The target was a protein dehydratase from *Aeromicrobium*, possibly a single domain of it.

Target sequence: MTFTPPGEVLTWQLPEVDPEKMKVLALLLADPNPIHFDPEAAAGIGAARVVNQGPSTMATVYNLFEQTHPDHRVARVSFRLLGNVLAGDAVTVSAVPSDQAEPDATTFDVTVRTGEGTTVITARAELVRRSEVAS

Starting minibinder sequence: NWIFIDEDDIADVTDPEELQEFVEKRVEEYEKDSGDDFDKKEVKQVILAAIMAAFMVHGPPRRLRIRIFRDEDGELEFDIIDVDDDDDDDR

All structures and effects on binding described here were computational predictions, plausible estimates rather than measurements.

## Round 1

M52I/D79T was predicted to be harmless but no help, and was not kept. In binder helix 2, Met52 had touched target Leu25, Leu29 and Pro55, whereas the shorter Ile missed Leu25. In binder strand 3, Thr79 kept a hydrogen bond to target Ser78 but only rested against Arg76, with which Asp79 had formed a salt bridge. A new salt bridge from binder Glu77 to target Arg80 may have compensated.

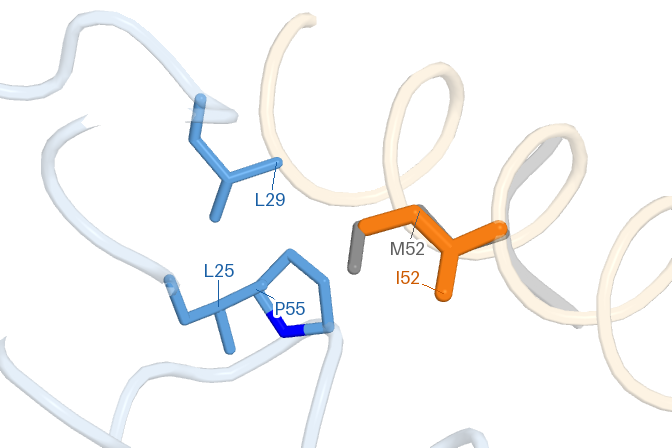
M52I near target Leu25, Leu29 and Pro55, with the old binder overlaid on the new pose (old side chain gray, new orange, target residues blue). Throughout, dashed lines are the polar contacts of just the one model drawn; the discussion ignores those that don't recur across predictions.

## Round 2

D82F came out level in the prediction, leaving the baseline unchanged. At this position in binder strand 3, Phe preserved the backbone hydrogen bonds to target Arg73 and Ala75 and added packing against Tyr62, Val74 and Ala75. Binder Leu19, however, lost contact with target Leu29.

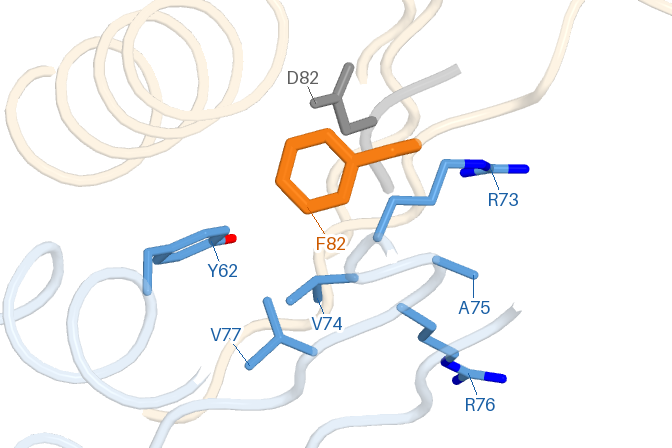
D82F beside target Tyr62, Arg73, Val74 and Ala75.

## Round 3

Q45M was predicted to bind better and became the baseline. Gln45, in binder helix 2, had made no persistent contact, while Met reached target Pro55 and Leu81. A flexible, nonpolar side chain probably suited this hydrophobic patch better than an amide. Elsewhere, binder His58 gained contact with target Val74, and binder Met52 drew away from target Leu29.

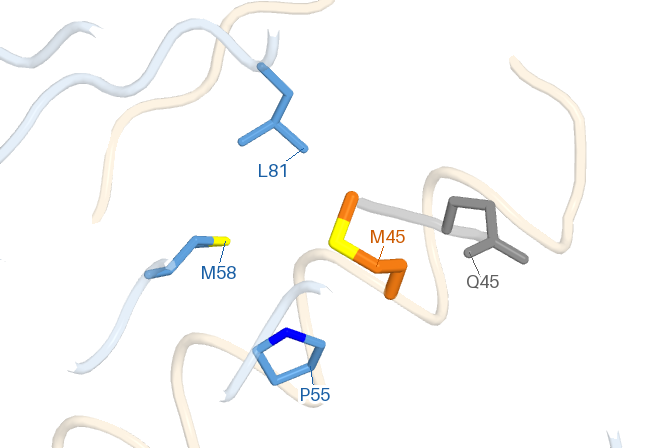
Q45M with target Pro55, Met58 and Leu81.

## Round 4

A53R/R62H came out behind in the prediction and was discarded. Arg53, in binder helix 2, lay against target Tyr62 as Ala had, and binder loop position 62 made no lasting contact with either side chain. The pose shifted, separating binder Pro16 and Leu19 from target Ala30 and Leu29 and breaking a hydrogen bond from binder His58 to the backbone of target Val74. The long, charged Arg may have been hard to accommodate, although it was not tested alone.

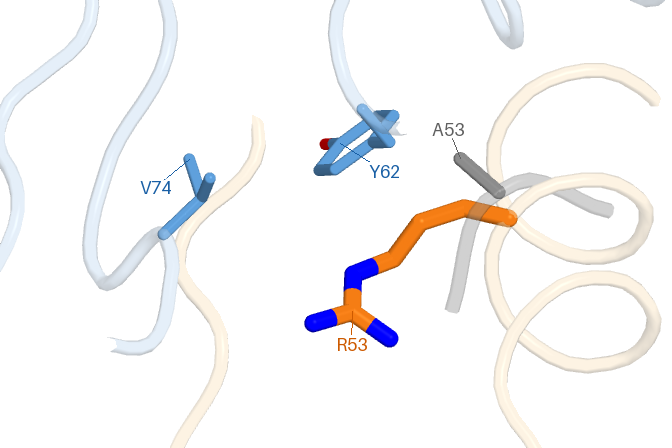
A53R near target Tyr62 and Val74.

## Round 5

K41E/D82F was predicted to be helpful, and both substitutions were carried forward. Binder Phe82 again packed against target Tyr62, Val74 and Ala75, giving up the salt bridge that Asp82 made with Arg73 in this baseline. In binder helix 2, Lys41 had lacked a stable partner, and Glu41 sat near the like-charged target Asp31, which offered no obvious benefit. Binder Met45, Met56 and Leu76 gained contacts with target Met58, Ala59 and Leu81, respectively. Since D82F alone had been neutral, the gain may have depended on Glu41 or the newly introduced Met45.

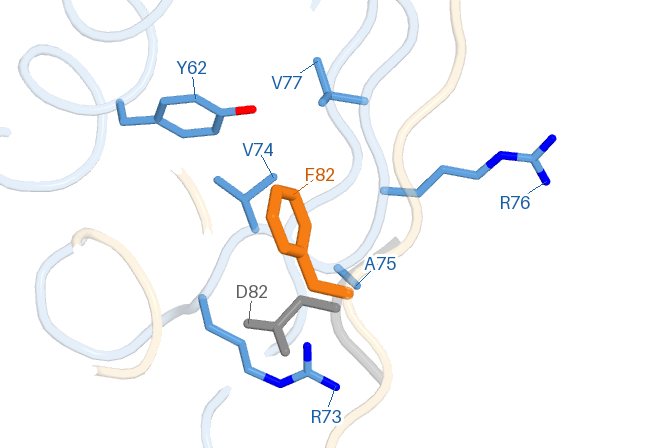
D82F among target Tyr62, Arg73, Val74 and Ala75.

## Round 6

P16N/K44A was predicted to bind worse and was dropped. In binder helix 1, Pro16 had packed against target Leu28, and Asn instead formed a hydrogen bond to the backbone of Leu27. In helix 2, Ala44 lost the faint contact Lys had made with target Asp31 and Pro32. Either the loss of nonpolar packing or the removal of a positive charge near Asp31 could have been responsible.

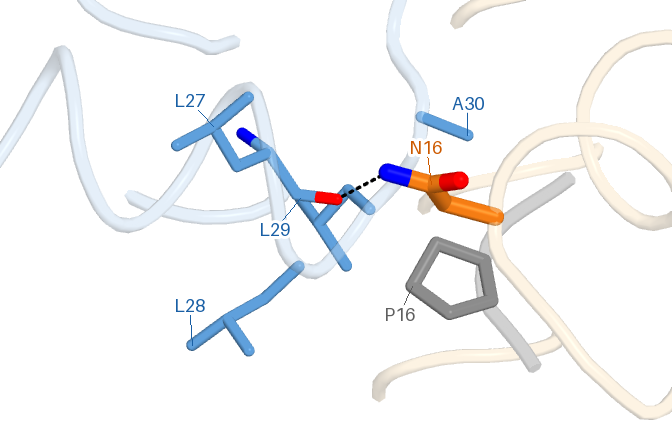
P16N alongside target Leu27, Leu28, Leu29 and Ala30.

## Round 7

The prediction put M52R/D87Y behind, so the baseline stood. Binder Arg52 retained the contact of Met with target Pro55 and also reached Ala59. Tyr87, in the binder's tail, grazed target Arg73, where Asp had made no regular contact. These contacts did not explain the decline, though a charge at position 52 may have been poorly suited to the nonpolar surroundings.

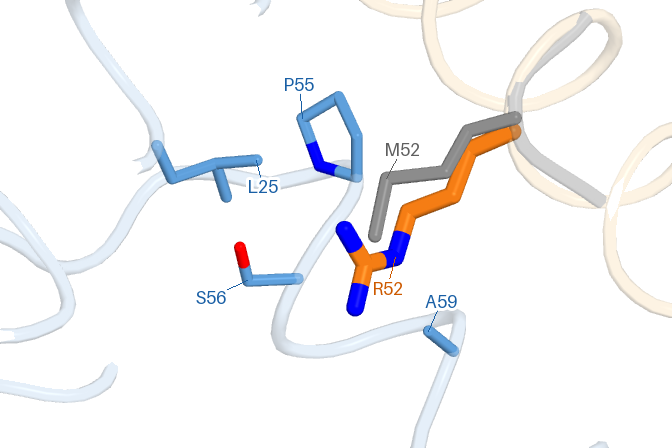
M52R with target Leu25, Pro55, Ser56 and Ala59.

## Round 8

P16L/A49F/H58D was predicted to be harmful and was not retained. Binder Leu16 touched target Leu28 just as Pro had. In binder helix 2, Ala49 had fitted against target Pro55 and Met58, and Phe extended to Ala59, Tyr62 and Phe79 as well. Meanwhile, binder Ile80 lost its packing with target Phe79, suggesting that the ring crowded the neighboring strand. Binder position 58 also moved from target Arg73 to Arg130 on becoming Asp, so the cause remained uncertain.

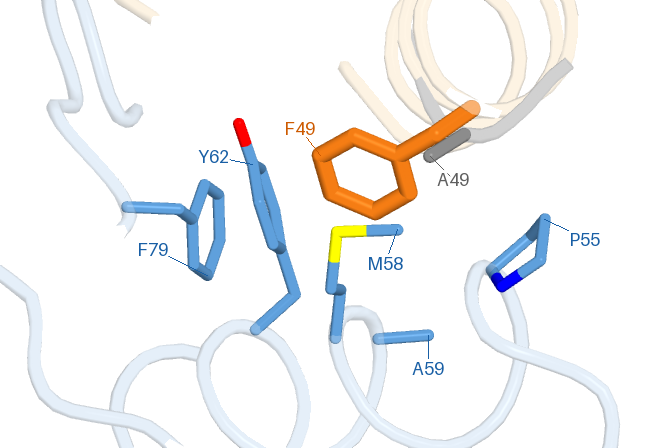
A49F among target Pro55, Met58, Ala59, Tyr62 and Phe79.

## Round 9

V57F came out ahead in the prediction and entered the baseline. Val57, in binder helix 2, had touched only target Tyr62, whereas Phe spanned Tyr62 and Glu66, a turn apart on the target helix. The larger ring probably covered surface that Val could not reach. Binder Met52 also regained target Leu29, and binder Glu41 moved away from target Asp31, although binder Met56 and Ile80 lost some packing.

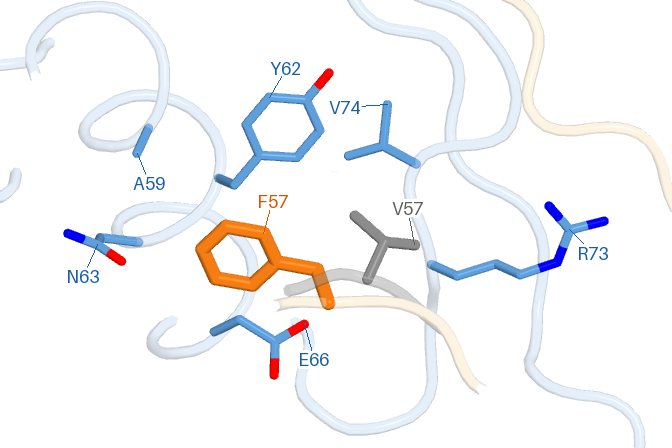
V57F near target Ala59, Tyr62, Asn63 and Glu66.

## Round 10

E41I/M45I/D84T was predicted to bind far worse and was rejected. Binder position 41 only brushed target Asn33 as either Glu or Ile. Binder Met45 had packed against target Gly54, Pro55, Met58 and Leu81, but the shorter, branched Ile made only marginal contact with Gly54. In the binder's tail, Thr84 replaced a salt bridge to target Arg73 with a hydrogen bond and packing. Vacating the hydrophobic patch and removing the charge pair were both plausible contributors.

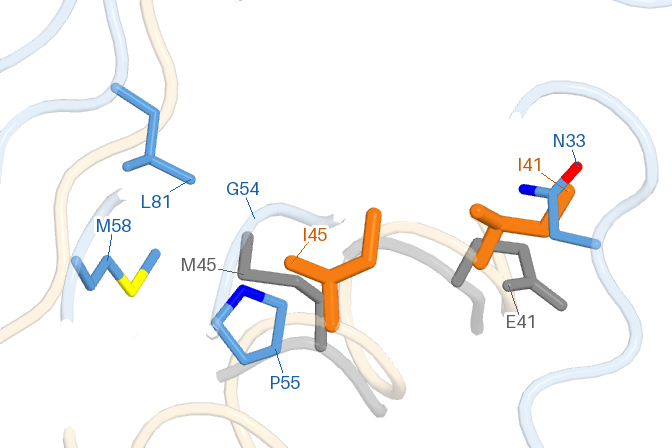
M45I and E41I with target Asn33, Gly54, Pro55, Met58 and Leu81.

## Round 11

L48R/D87Q left predicted binding essentially unchanged and was not adopted. Leu48, in binder helix 2, had only skimmed target Leu29 and Pro55. Arg formed hydrogen bonds to the backbone of target Leu29 and Ala30 and a salt bridge with Asp31, while binder position 87 remained unengaged. The cost of desolvating and ordering Arg may have offset its new bonds.

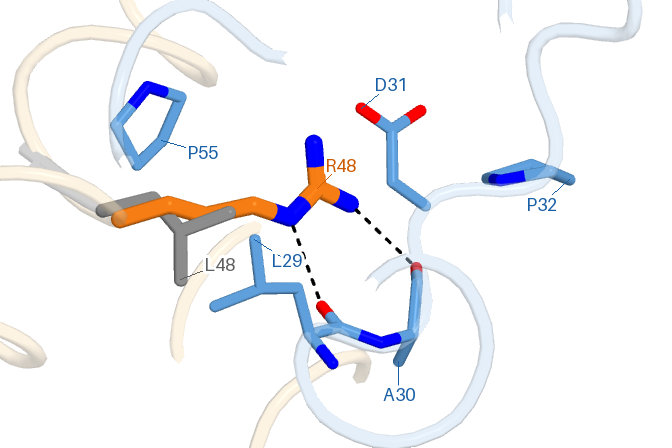
L48R beside target Leu29, Ala30, Asp31 and Pro55.

## Round 12

L48R/A53H/I80M finished even with the baseline in the prediction and was set aside. Binder Arg48 made the same polar contacts as before. Where binder Ala53 had touched only target Tyr62, His packed against Met58, Ala59 and Tyr62 and formed hydrogen bonds to Tyr62 and the Pro55 backbone. In binder strand 3, Met80 kept the backbone pairing with target Val77 but lost the packing of Ile against Phe79, possibly cancelling a gain elsewhere.

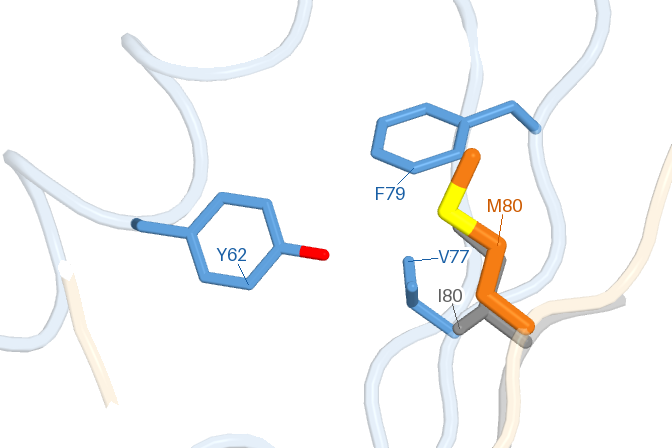
I80M with target Tyr62, Val77 and Phe79.

## Round 13

D8I/L48R/A53H was predicted to bind better, and all three substitutions joined the baseline. Position 8, in binder strand 1, made no sustained target contact as Asp or Ile. Binder Arg48 again bonded to the target Leu29 and Ala30 backbone and to Asp31, and now also packed against Leu29. Binder His53 repeated its earlier contacts and added target Phe79, its compact polar ring apparently suiting a site that offered both packing and hydrogen bonds. Relative to round 12, the advantage could have come from keeping binder Ile80, from an indirect effect of Ile8, or both.

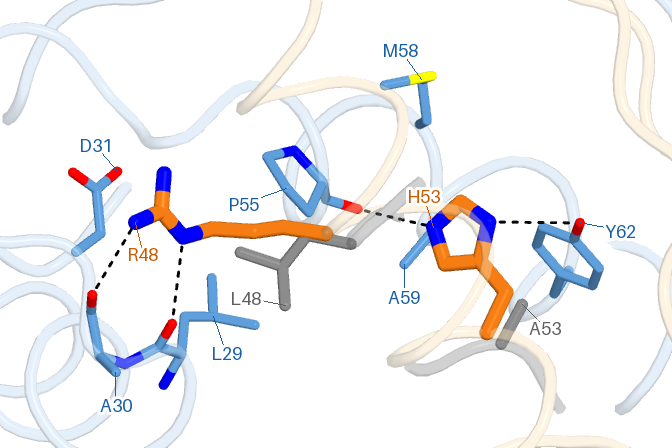
A53H and L48R with target Leu29, Ala30, Asp31, Pro55, Met58, Ala59 and Tyr62.

## Round 14

I10V/D84L/D87Q fell behind in the prediction and was discarded. Binder loop positions 10 and 87 had no consistent target contact before or after. Binder Leu84 could lie against target Arg73 but could not reproduce the salt bridge of Asp, and binder Arg48 lost its salt bridge to target Asp31. As in round 10, removing Asp84 accompanied a decline, suggesting, without establishing, that its charge mattered.

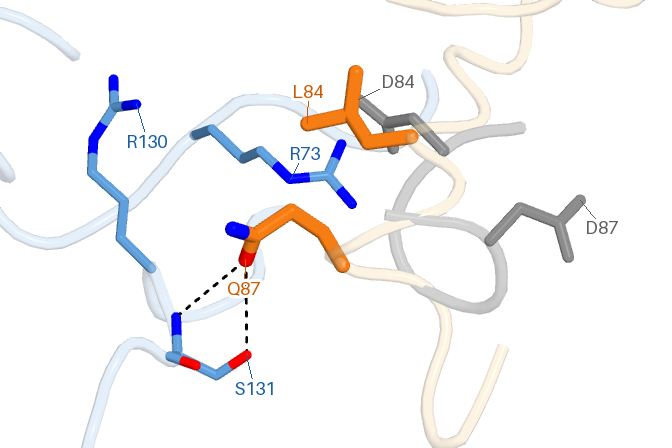
D84L and D87Q near target Arg73, Arg130 and Ser131.

## Round 15

M45E/E75D/D88P was predicted to be harmful, and the baseline was retained. Binder Glu45 still touched target Gly54 and Pro55 and added a hydrogen bond to the Gly54 backbone, but it brought a negative charge close to Asp31. Nearby, binder Arg48 lost its hold on target Leu29. In binder strand 3, Glu75 had packed against target Arg80 and Leu82, whereas Asp scarcely reached Leu82. Binder position 88 stayed unengaged. Repulsion at position 45 was one plausible cause.

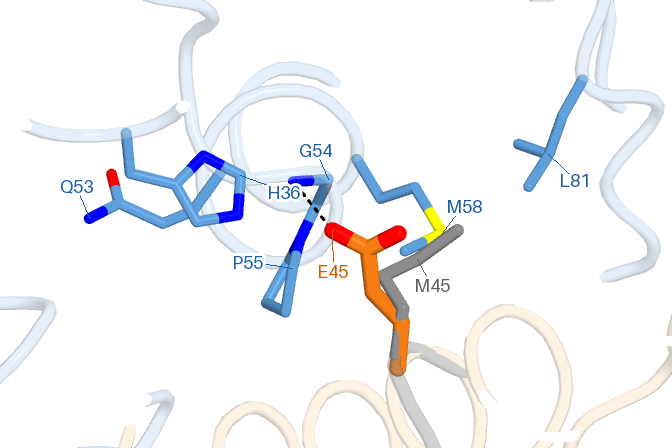
M45E among target Gln53, Gly54, Pro55, Met58 and Leu81.

## Round 16

E75D alone was predicted to be harmless, with no gain, and was not kept. This time binder Asp75 packed against target Arg80 and Leu82 much as Glu had. Its tolerance suggested that the decline in round 15 had involved M45E or D88P, with M45E the likelier given its place in the interface.

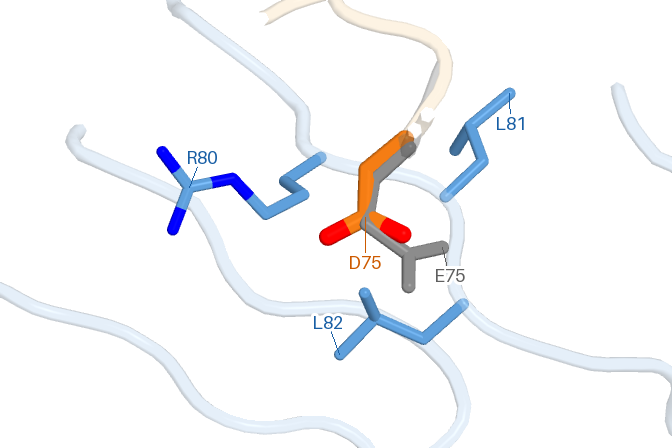
E75D beside target Arg80, Leu81 and Leu82.

## Final design and target preferences

The best design was the round 13 baseline, carrying D8I/K41E/Q45M/L48R/A53H/V57F/D82F. It was predicted to bind far better than the starting design, with a confidently modelled interface.

Final sequence: NWIFIDEIDIADVTDPEELQEFVEKRVEEYEKDSGDDFDKEEVKMVIRAAIMHAFMFHGPPRRLRIRIFRDEDGELEFDIIFVDDDDDDDR

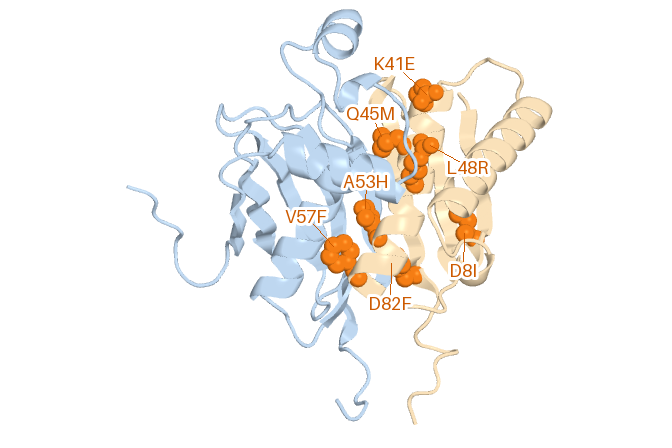
The final complex, with the target pale blue, the binder pale orange and side chains differing from the start shown as orange spheres.

The predictions favored a binder that paired strand 3 with the target backbone, through binder Leu76, Phe78, Ile80 and Phe82 opposite target Leu81, Phe79, Val77 and Ala75. Acidic side chains complemented the arginines along this edge, with binder Asp71, Asp73 and Glu77 at target Arg80 and binder Asp84 at target Arg73.

On binder helix 2, the clearest preferences, each isolated by a single substitution, were a long, flexible nonpolar Met45 near target Pro55 and an aromatic Phe57 over target Tyr62 and Glu66. With less certainty, the predictions favored a small residue at binder position 49, a nonpolar one at 52, and a His53 able both to pack and to form hydrogen bonds. Binder Arg48 complemented target Asp31, but like His53 and Phe82 it came out ahead only in particular combinations. Binder Pro16 and Leu19 supplied nonpolar cover for target Leu28 and Leu29.

The features to avoid, all inferred from combined substitutions, were a short branched or acidic side chain at binder position 45, a bulky ring at 49, Arg at 52 or 53, a polar residue at 16, and loss of the negative charge at 84. Additional contacts alone did not reliably improve predicted binding.